Biochemist: The target is a putative Se/S carrier protein-like domain-containing protein from Fretibacterium, possibly just one domain of it: MSESTGARHYVLFPDVKNAQSLYELMKAAGVRCTFAPTPREADRCCGLAVLYQDAGERGRIERMAAENGVQVLRFFDGATGDPDRMKFC

The starting binder is a nanobody: QVQLVEYGGGSVQAGGYLRLSCVASGSISSLNYMGWYRQAPGKERELVASIFSGGSTIYADSVKGRFTISRDNAKNTVYLQMNSLKPEDTAVYYCAADDDSENFSDYWGQGTQVTVSS

A model of the two together, with the target as the first chain:
Amino acid sequence: MSESTGARHYVLFPDVKNAQSLYELMKAAGVRCTFAPTPREADRCCGLAVLYQDAGERGRIERMAAENGVQVLRFFDGATGDPDRMKFC
Amino acid sequence: QVQLVEYGGGSVQAGGYLRLSCVASGSISSLNYMGWYRQAPGKERELVASIFSGGSTIYADSVKGRFTISRDNAKNTVYLQMNSLKPEDTAVYYCAADDDSENFSDYWGQGTQVTVSS
């Protein structure tokens, strides 16, 4: 079954510095990801999360965090995408 | 295919203020966030502030309460208002953006120098 169906995959962090660190490692490794505001369902986190597209990347992301000393609070699968997200143009 | 250009850098005394702007052009409708990073000599680049397409803002702990990020959609411009500047804020400031297309591409400006003298 596709693990990406119906869910958004987030990494949650204790602070912005850890979010930035893992984001940069994931980008350098070619993991498809972007920053996102922490979803409302994910209580007690800093406001910045990393959203990644492929659920199968979780193990790789966990290893990146561990090998580079990045603190992660948890992984979180949230509601599907936001169709009302504003565009810049 | 997004171009970012920073403006507003310069030199100020500690306690002063500056306002940076970042003008975006090109295929900007796909941008998820825009934000500011800074890099001081001999240090790693640090995320300073982000503003998302939905209007949410995020700040690094080191600048909370002093810096404000905002957006003017009519001008496709994001601003960083920097108040109560400290010598530790001295750095090259970069505007950055990321899109939410399947490429998830990063875009960067060329940077603008901010120097805060004691």
């Amino acid at each position: 079954m596709s693990e990406s169906t119906g869910a958004r995959h987030y990494v949650l962090f204790p602070d912005v510095k850890n979010a930035q660190s893992l984001y940069e490692l994931m980008k350098a490794a070619g993991v498809r990801c972007t920053f996102a505001p922490t979803p409302r369902e994910a209580d007690r986190c800093c406001g910045l999360a990393v959203l990644y597209q492929d659920a199968g990347e979780r193990g790789r992301i966990e290893r990146m965090a561990a090998e580079n000393g990045v603190q992660v609070l948890r992984f979180f699968d949230g509601a599907t995408g936001d169709p009302d997200r504003m565009k810049f143009c | 295919q997004v171009q970012l250009v920073e403006y507003g850098g310069g030199s100020v005394q500690a306690g002063g203020y500056l306002r940076l702007s970042c003008v975006a052009s090109g295929s900007i409708s796909s941008l998820n966030y825009m934000g500011w990073y800074r890099q001081a000599p001999g240090k790693e680049r640090e995320l300073v502030a982000s503003i998302f397409s939905g209007g949410s803002t995020i700040y690094a702990d080191s600048v909370k309460g002093r810096f404000t990020i905002s957006r003017d959609n009519a001008k496709n411009t994001v601003y960083l208002q920097m108040n109560s500047l400290k010598p530790e804020d001295t750095a090259v400031y970069y505007c950055a953006a990321d899109d939410d297309s399947e490429n998830f591409s990063d875009y960067w400006g060329q940077g603008t120098q901010v120097t805060v003298s004691s």

Where do they meet?

Structural biologist: The target offers a helix bearing V16, Q20, Y23 and K27, a strand from C33 to P37, and nearby R32, L48 and Q53. Every structure and effect here is computed by a prediction model, not measured. Numbering runs sequentially along each chain, without an antibody scheme.

Biochemist: Call the best design so far the parent. In the first round it acquires Y33M in CDR1. Which way does binding move?

Structural biologist: Upward, by prediction, so M33 is carried forward. Tyrosine hydrogen-bonds to target Y23 and rests on target F35; methionine keeps only the F35 contact. Binder L47 also leaves F35, and binder D98 loses its salt bridge to target K27. These losses don't explain the gain.

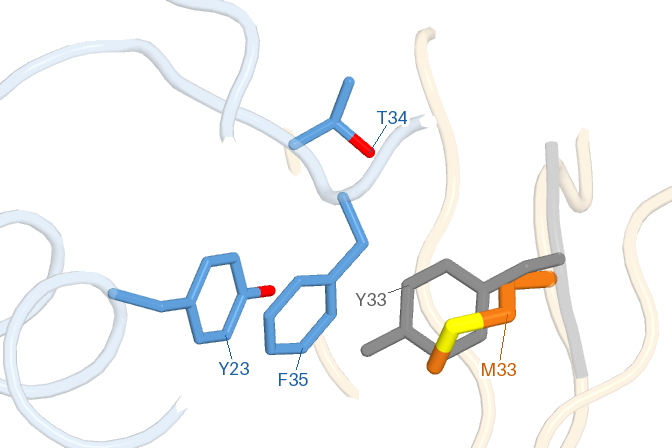
Y33M beside target Y23, T34 and F35, with the old side chain gray, the new orange and the target blue. Only one of the repeated predictions is pictured each time, with dashes for its possible hydrogen bonds; only those that persist from model to model count as bonds in the text.

Biochemist: How does N32A, next door, stack up against the parent?

Structural biologist: Behind it in predicted binding, so N32 stays. The asparagine hydrogen-bonds to target T34 and the backbone of F35. Alanine makes no lasting contact and the pose shifts, suggesting that the amide helps position CDR1 on the strand.

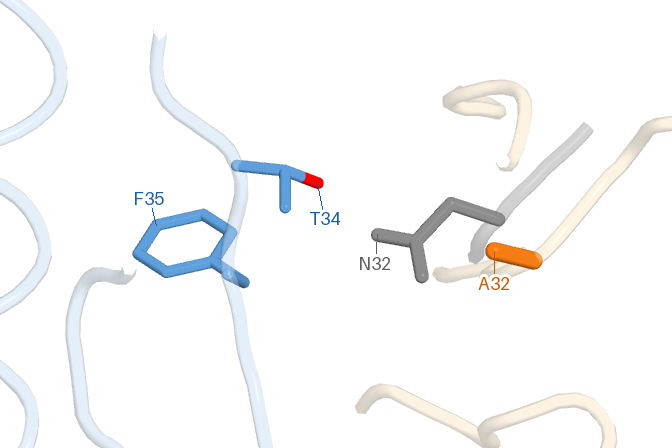
N32A with target T34 and F35.

Biochemist: Does combining F52L and S56T in CDR2 with F104R in CDR3 compromise binding?

Structural biologist: Yes, severely, the model predicts, and all are dropped. In the parent, F52 lies against target F35, A36, P37 and L48, S56 touches target P37, and F104 covers target R32 to T34 and Q53. The variant can't be placed reliably, and no single mutation can be blamed.

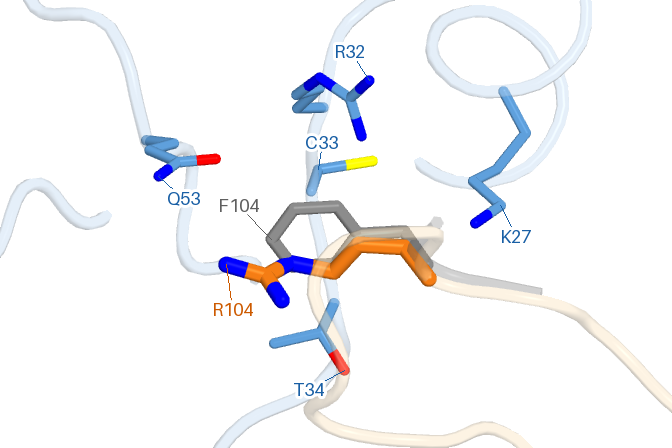
F104R overlaid on the parent's pose, near target K27, R32, C33, T34 and Q53.

Biochemist: Suppose the parent takes F104I alone. Where does binding go?

Structural biologist: Probably nowhere; the prediction is flat and F104 remains. Isoleucine preserves the backbone hydrogen bond to target K27 but gives up the ring's packing, while binder D106 loses its salt bridge to K27. This parent seems able to spare those contacts.

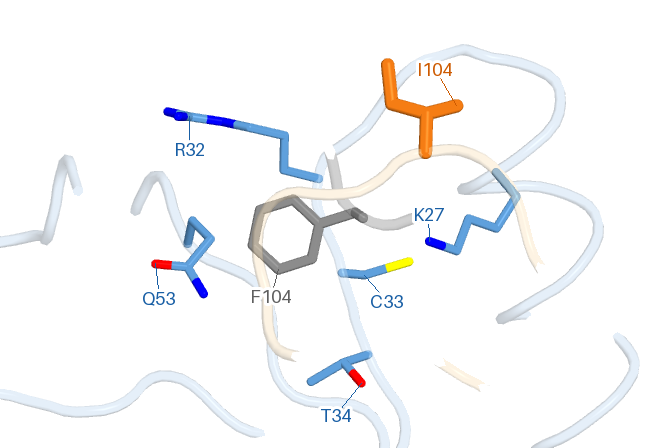
F104I with target K27, R32, C33, T34 and Q53.

Biochemist: How does a variant with M33L, G54W and F104W, one in each CDR, compare?

Structural biologist: It is predicted to trail the parent and is set aside. The nanobody sits differently: residue 33 trades target F35 for K27, W54 meets target Q20, Y23 and E24, and W104 extends to target L51 and Y52. The added bulk may favor another orientation, but the individual effects can't be separated.

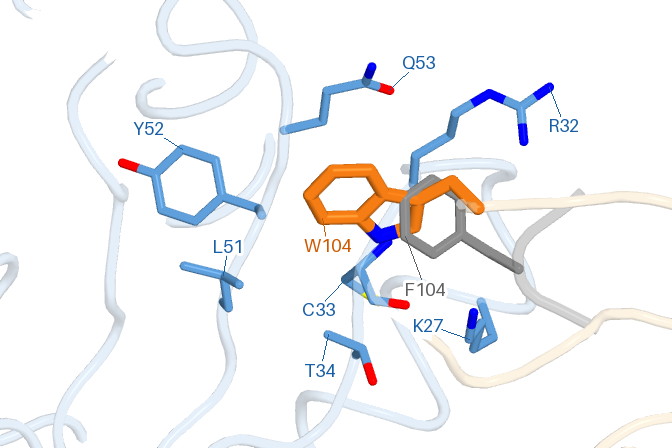
F104W among target K27, R32 to T34, and L51 to Q53.

Biochemist: Does D98E in CDR3 cost any binding?

Structural biologist: No, it's a predicted improvement and becomes the parent. Aspartate hydrogen-bonds to target T34 and the F35 backbone. Glutamate keeps the backbone bond, bonds to Y23 in place of T34, and nestles against all three, although binder N32 loses its T34 bond. The extra methylene probably helps it span helix and strand.

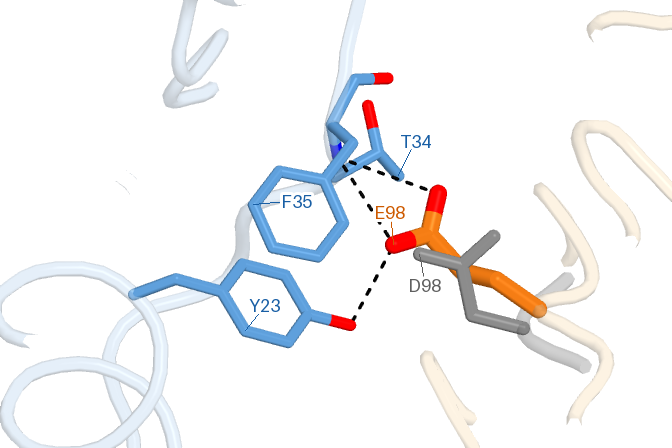
D98E with target Y23, T34 and F35.

Biochemist: And if that parent acquires E98Q, which way?

Structural biologist: Expected binding stays level, so E98 is retained. Glutamine hydrogen-bonds to target Y23, T34 and the F35 backbone, and binder N32 regains T34. Since a neutral side chain of the same length does as well, reach and hydrogen bonding seem more important here than charge.

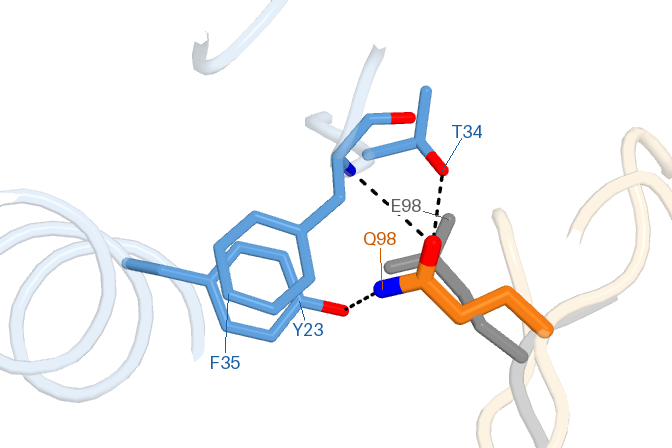
E98Q with target Y23, T34 and F35.

Biochemist: Where does F52M stand against the parent?

Structural biologist: Far behind in modelled binding, so it is discarded. Phenylalanine fills the nonpolar patch of target F35, A36, P37 and L48, whereas methionine yields no trustworthy complex. Both are hydrophobic, so the patch may need the broad, rigid face of a ring.

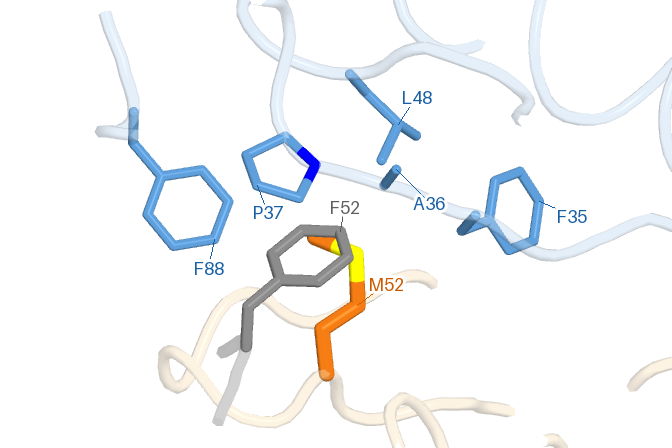
F52M with target F35, A36, P37, L48 and F88.

Biochemist: Does E102L in CDR3 weaken binding?

Structural biologist: No, it's predicted to match the parent, which keeps E102. A backbone hydrogen bond to target R32 gives way to leucine packing against R32, C33, T34 and Q53. Meanwhile binder F104 picks up target G30 but loses its backbone bond to K27. The gains and losses may cancel.

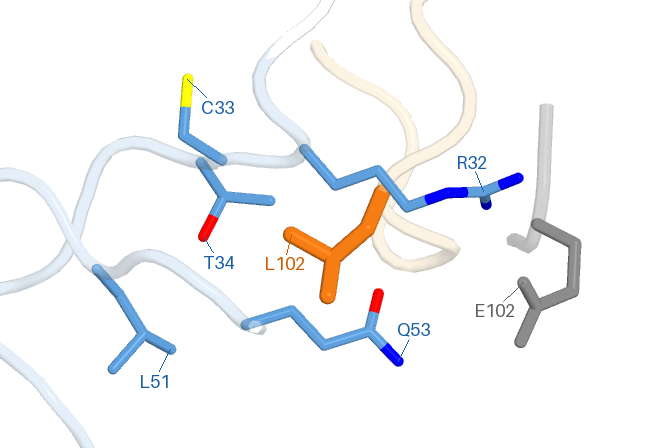
E102L with the parent overlaid on the variant's pose, near target R32 to T34, L51 and Q53.

Biochemist: With M33F, T57S and D106E together, where would binding head?

Structural biologist: Upward, the model expects, making this the new parent. F33 contacts target F35 as methionine does, and residue 57 in CDR2 has no stable contact either way. In CDR3, E106 keeps the hydrogen bond to target Y23 while its packing moves from Y23 to K27. Binder L47 gains target Q20 and F35, binder I58 gains target P37, and binder N32 loses its bond to the F35 backbone. The credit belongs to the set.

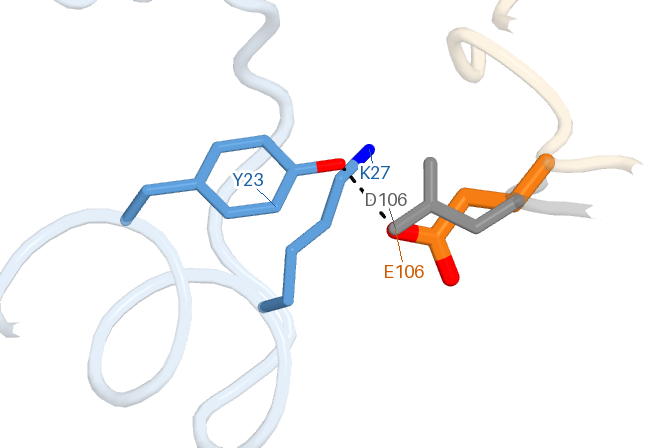
D106E with target Y23 and K27.

Biochemist: How does E106W measure up?

Structural biologist: Far below the parent in predicted binding, so E106 stays. Glutamate engages target Y23 and K27, while tryptophan leaves the nanobody's placement uncertain. A slim acidic side chain plausibly suits that hydroxyl and amine better than a bulky ring does.

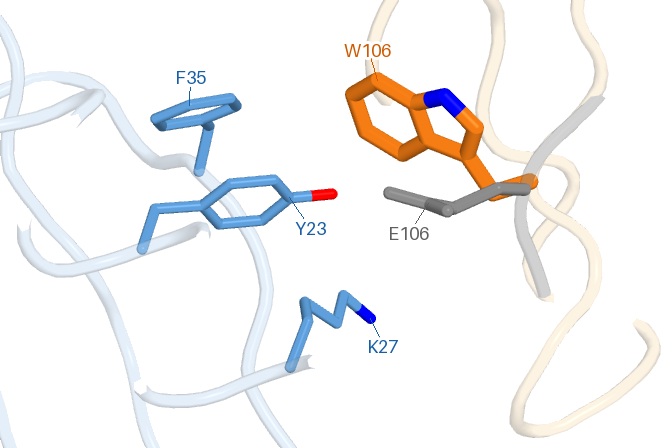
E106W overlaid on the parent's pose, near target Y23, K27 and F35.

Biochemist: Does F104I compromise binding in the current parent?

Structural biologist: Yes, the computed loss is large, and F104 is kept. Isoleucine touches target C33, T34, L51 and Q53 but loses R32 and the backbone bond to K27. The pose shifts, separating binder I58 from target P37 and binder A60 from target V16. The same mutation is neutral in round four, so tolerance apparently depends on the surrounding sequence.

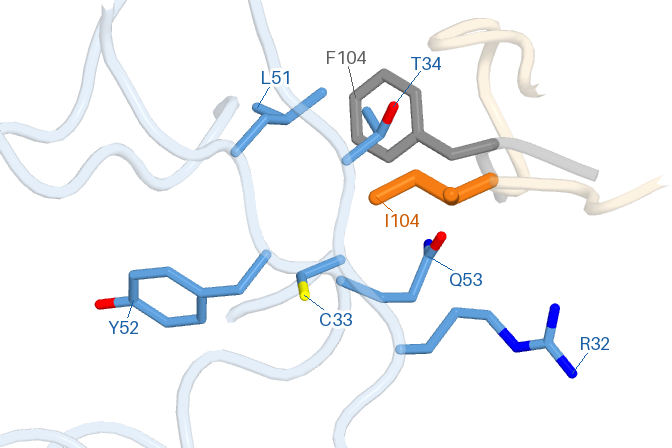
F104I with the parent overlaid on the variant's pose, near target R32 to T34 and L51 to Q53.

Biochemist: If the neighboring position changes by N103D, which way does binding move?

Structural biologist: Downward in the prediction, so N103 remains. Asparagine only grazes target K27 and R32, and aspartate grazes just K27. Binder N32 recovers its strand hydrogen bonds, but binder I58, A60 and E98 lose packing against target P37, V16 and Y23, respectively. The cost may therefore be indirect.

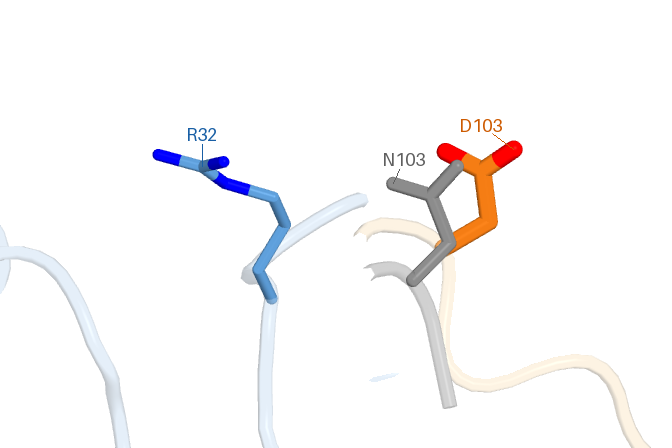
N103D with target R32.

Biochemist: How do S50Y, F52T and E106Y fare together against the parent?

Structural biologist: Far behind on expected binding, and none is kept. In the parent, S50 brushes target L48, F52 covers the nonpolar patch, and E106 bonds to target Y23. No dependable arrangement emerges for the variant. Earlier rounds make positions 52 and 106 suspects, but this one isolates neither.

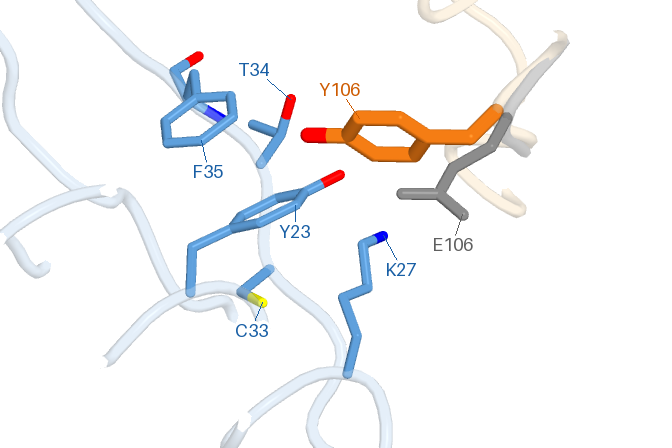
E106Y overlaid on the parent's pose, near target Y23, K27 and C33 to F35.

Biochemist: Does F104D impair binding?

Structural biologist: Yes, as modelled, so the parent stands. Aspartate merely skims target K27 and R32, giving up the ring's packing along the strand. Binder E102 loses its salt bridge to R32, and binder E106 its contact with K27. A negative charge near those basic residues apparently can't replace the ring.

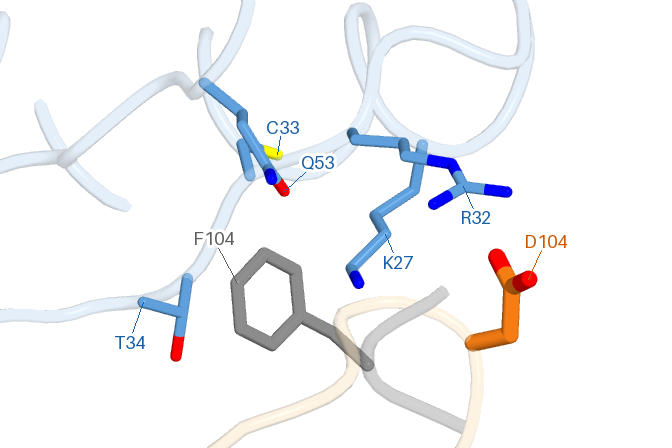
F104D with target K27, R32, C33, T34 and Q53.

Biochemist: Given F52L alone, where does binding go?

Structural biologist: Sharply downward, by prediction, and F52 stays. Leucine still reaches target A36, P37 and L48 but misses F35. The nanobody shifts, and its E98 loses the bond to the F35 backbone. Together with F52M, this suggests that an aromatic ring here anchors the interface.

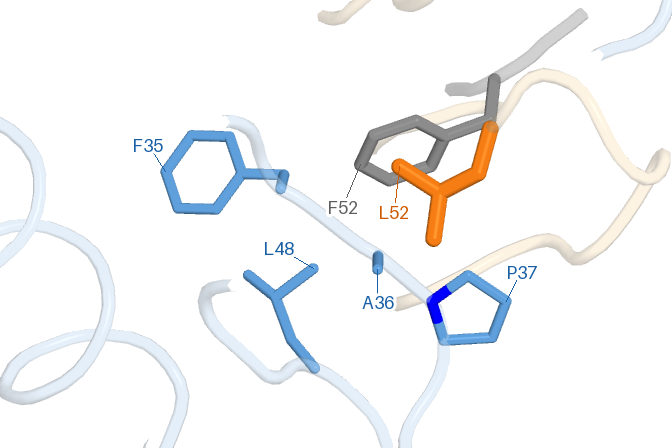
F52L with target F35, A36, P37 and L48.

Biochemist: Which design comes out best overall?

Structural biologist: The parent from round ten, predicted to bind far better than the start. Its net mutations are Y33F, T57S, D98E and D106E: QVQLVEYGGGSVQAGGYLRLSCVASGSISSLNFMGWYRQAPGKERELVASIFSGGSSIYADSVKGRFTISRDNAKNTVYLQMNSLKPEDTAVYYCAAEDDSENFSEYWGQGTQVTVSS

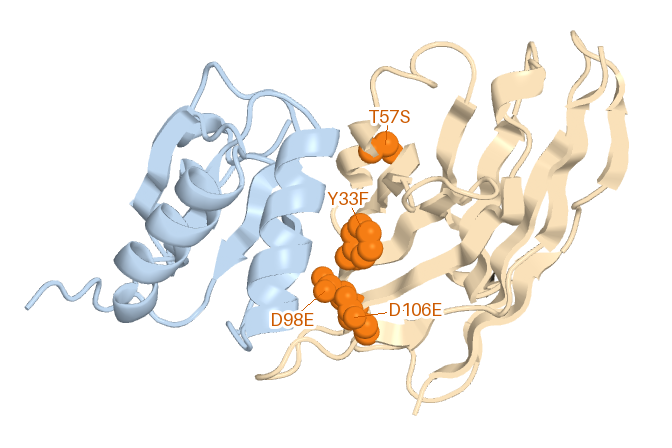
The final complex, with the target pale blue, the binder pale orange and side chains differing from the start as orange spheres.

Biochemist: So what does this target want from a binder?

Structural biologist: The predictions favor phenylalanine at binder position 52, on the patch formed by target F35, A36, P37 and L48, with binder F33, L47 and I58 adding nonpolar contacts around it. At 98 they favor a long hydrogen-bonding side chain, glutamate or glutamine, linking target Y23 to the strand. Phenylalanine is the dependable choice at 104, against target R32 to T34 and Q53, and glutamate suits 106, beside target Y23 and K27.

They disfavor methionine or leucine at 52, tryptophan at 106, aspartate at 103 or 104, and alanine at 32, at least while that asparagine bonds to the strand. Isoleucine at 104 is also best avoided, since an earlier parent tolerates it but the final one does not.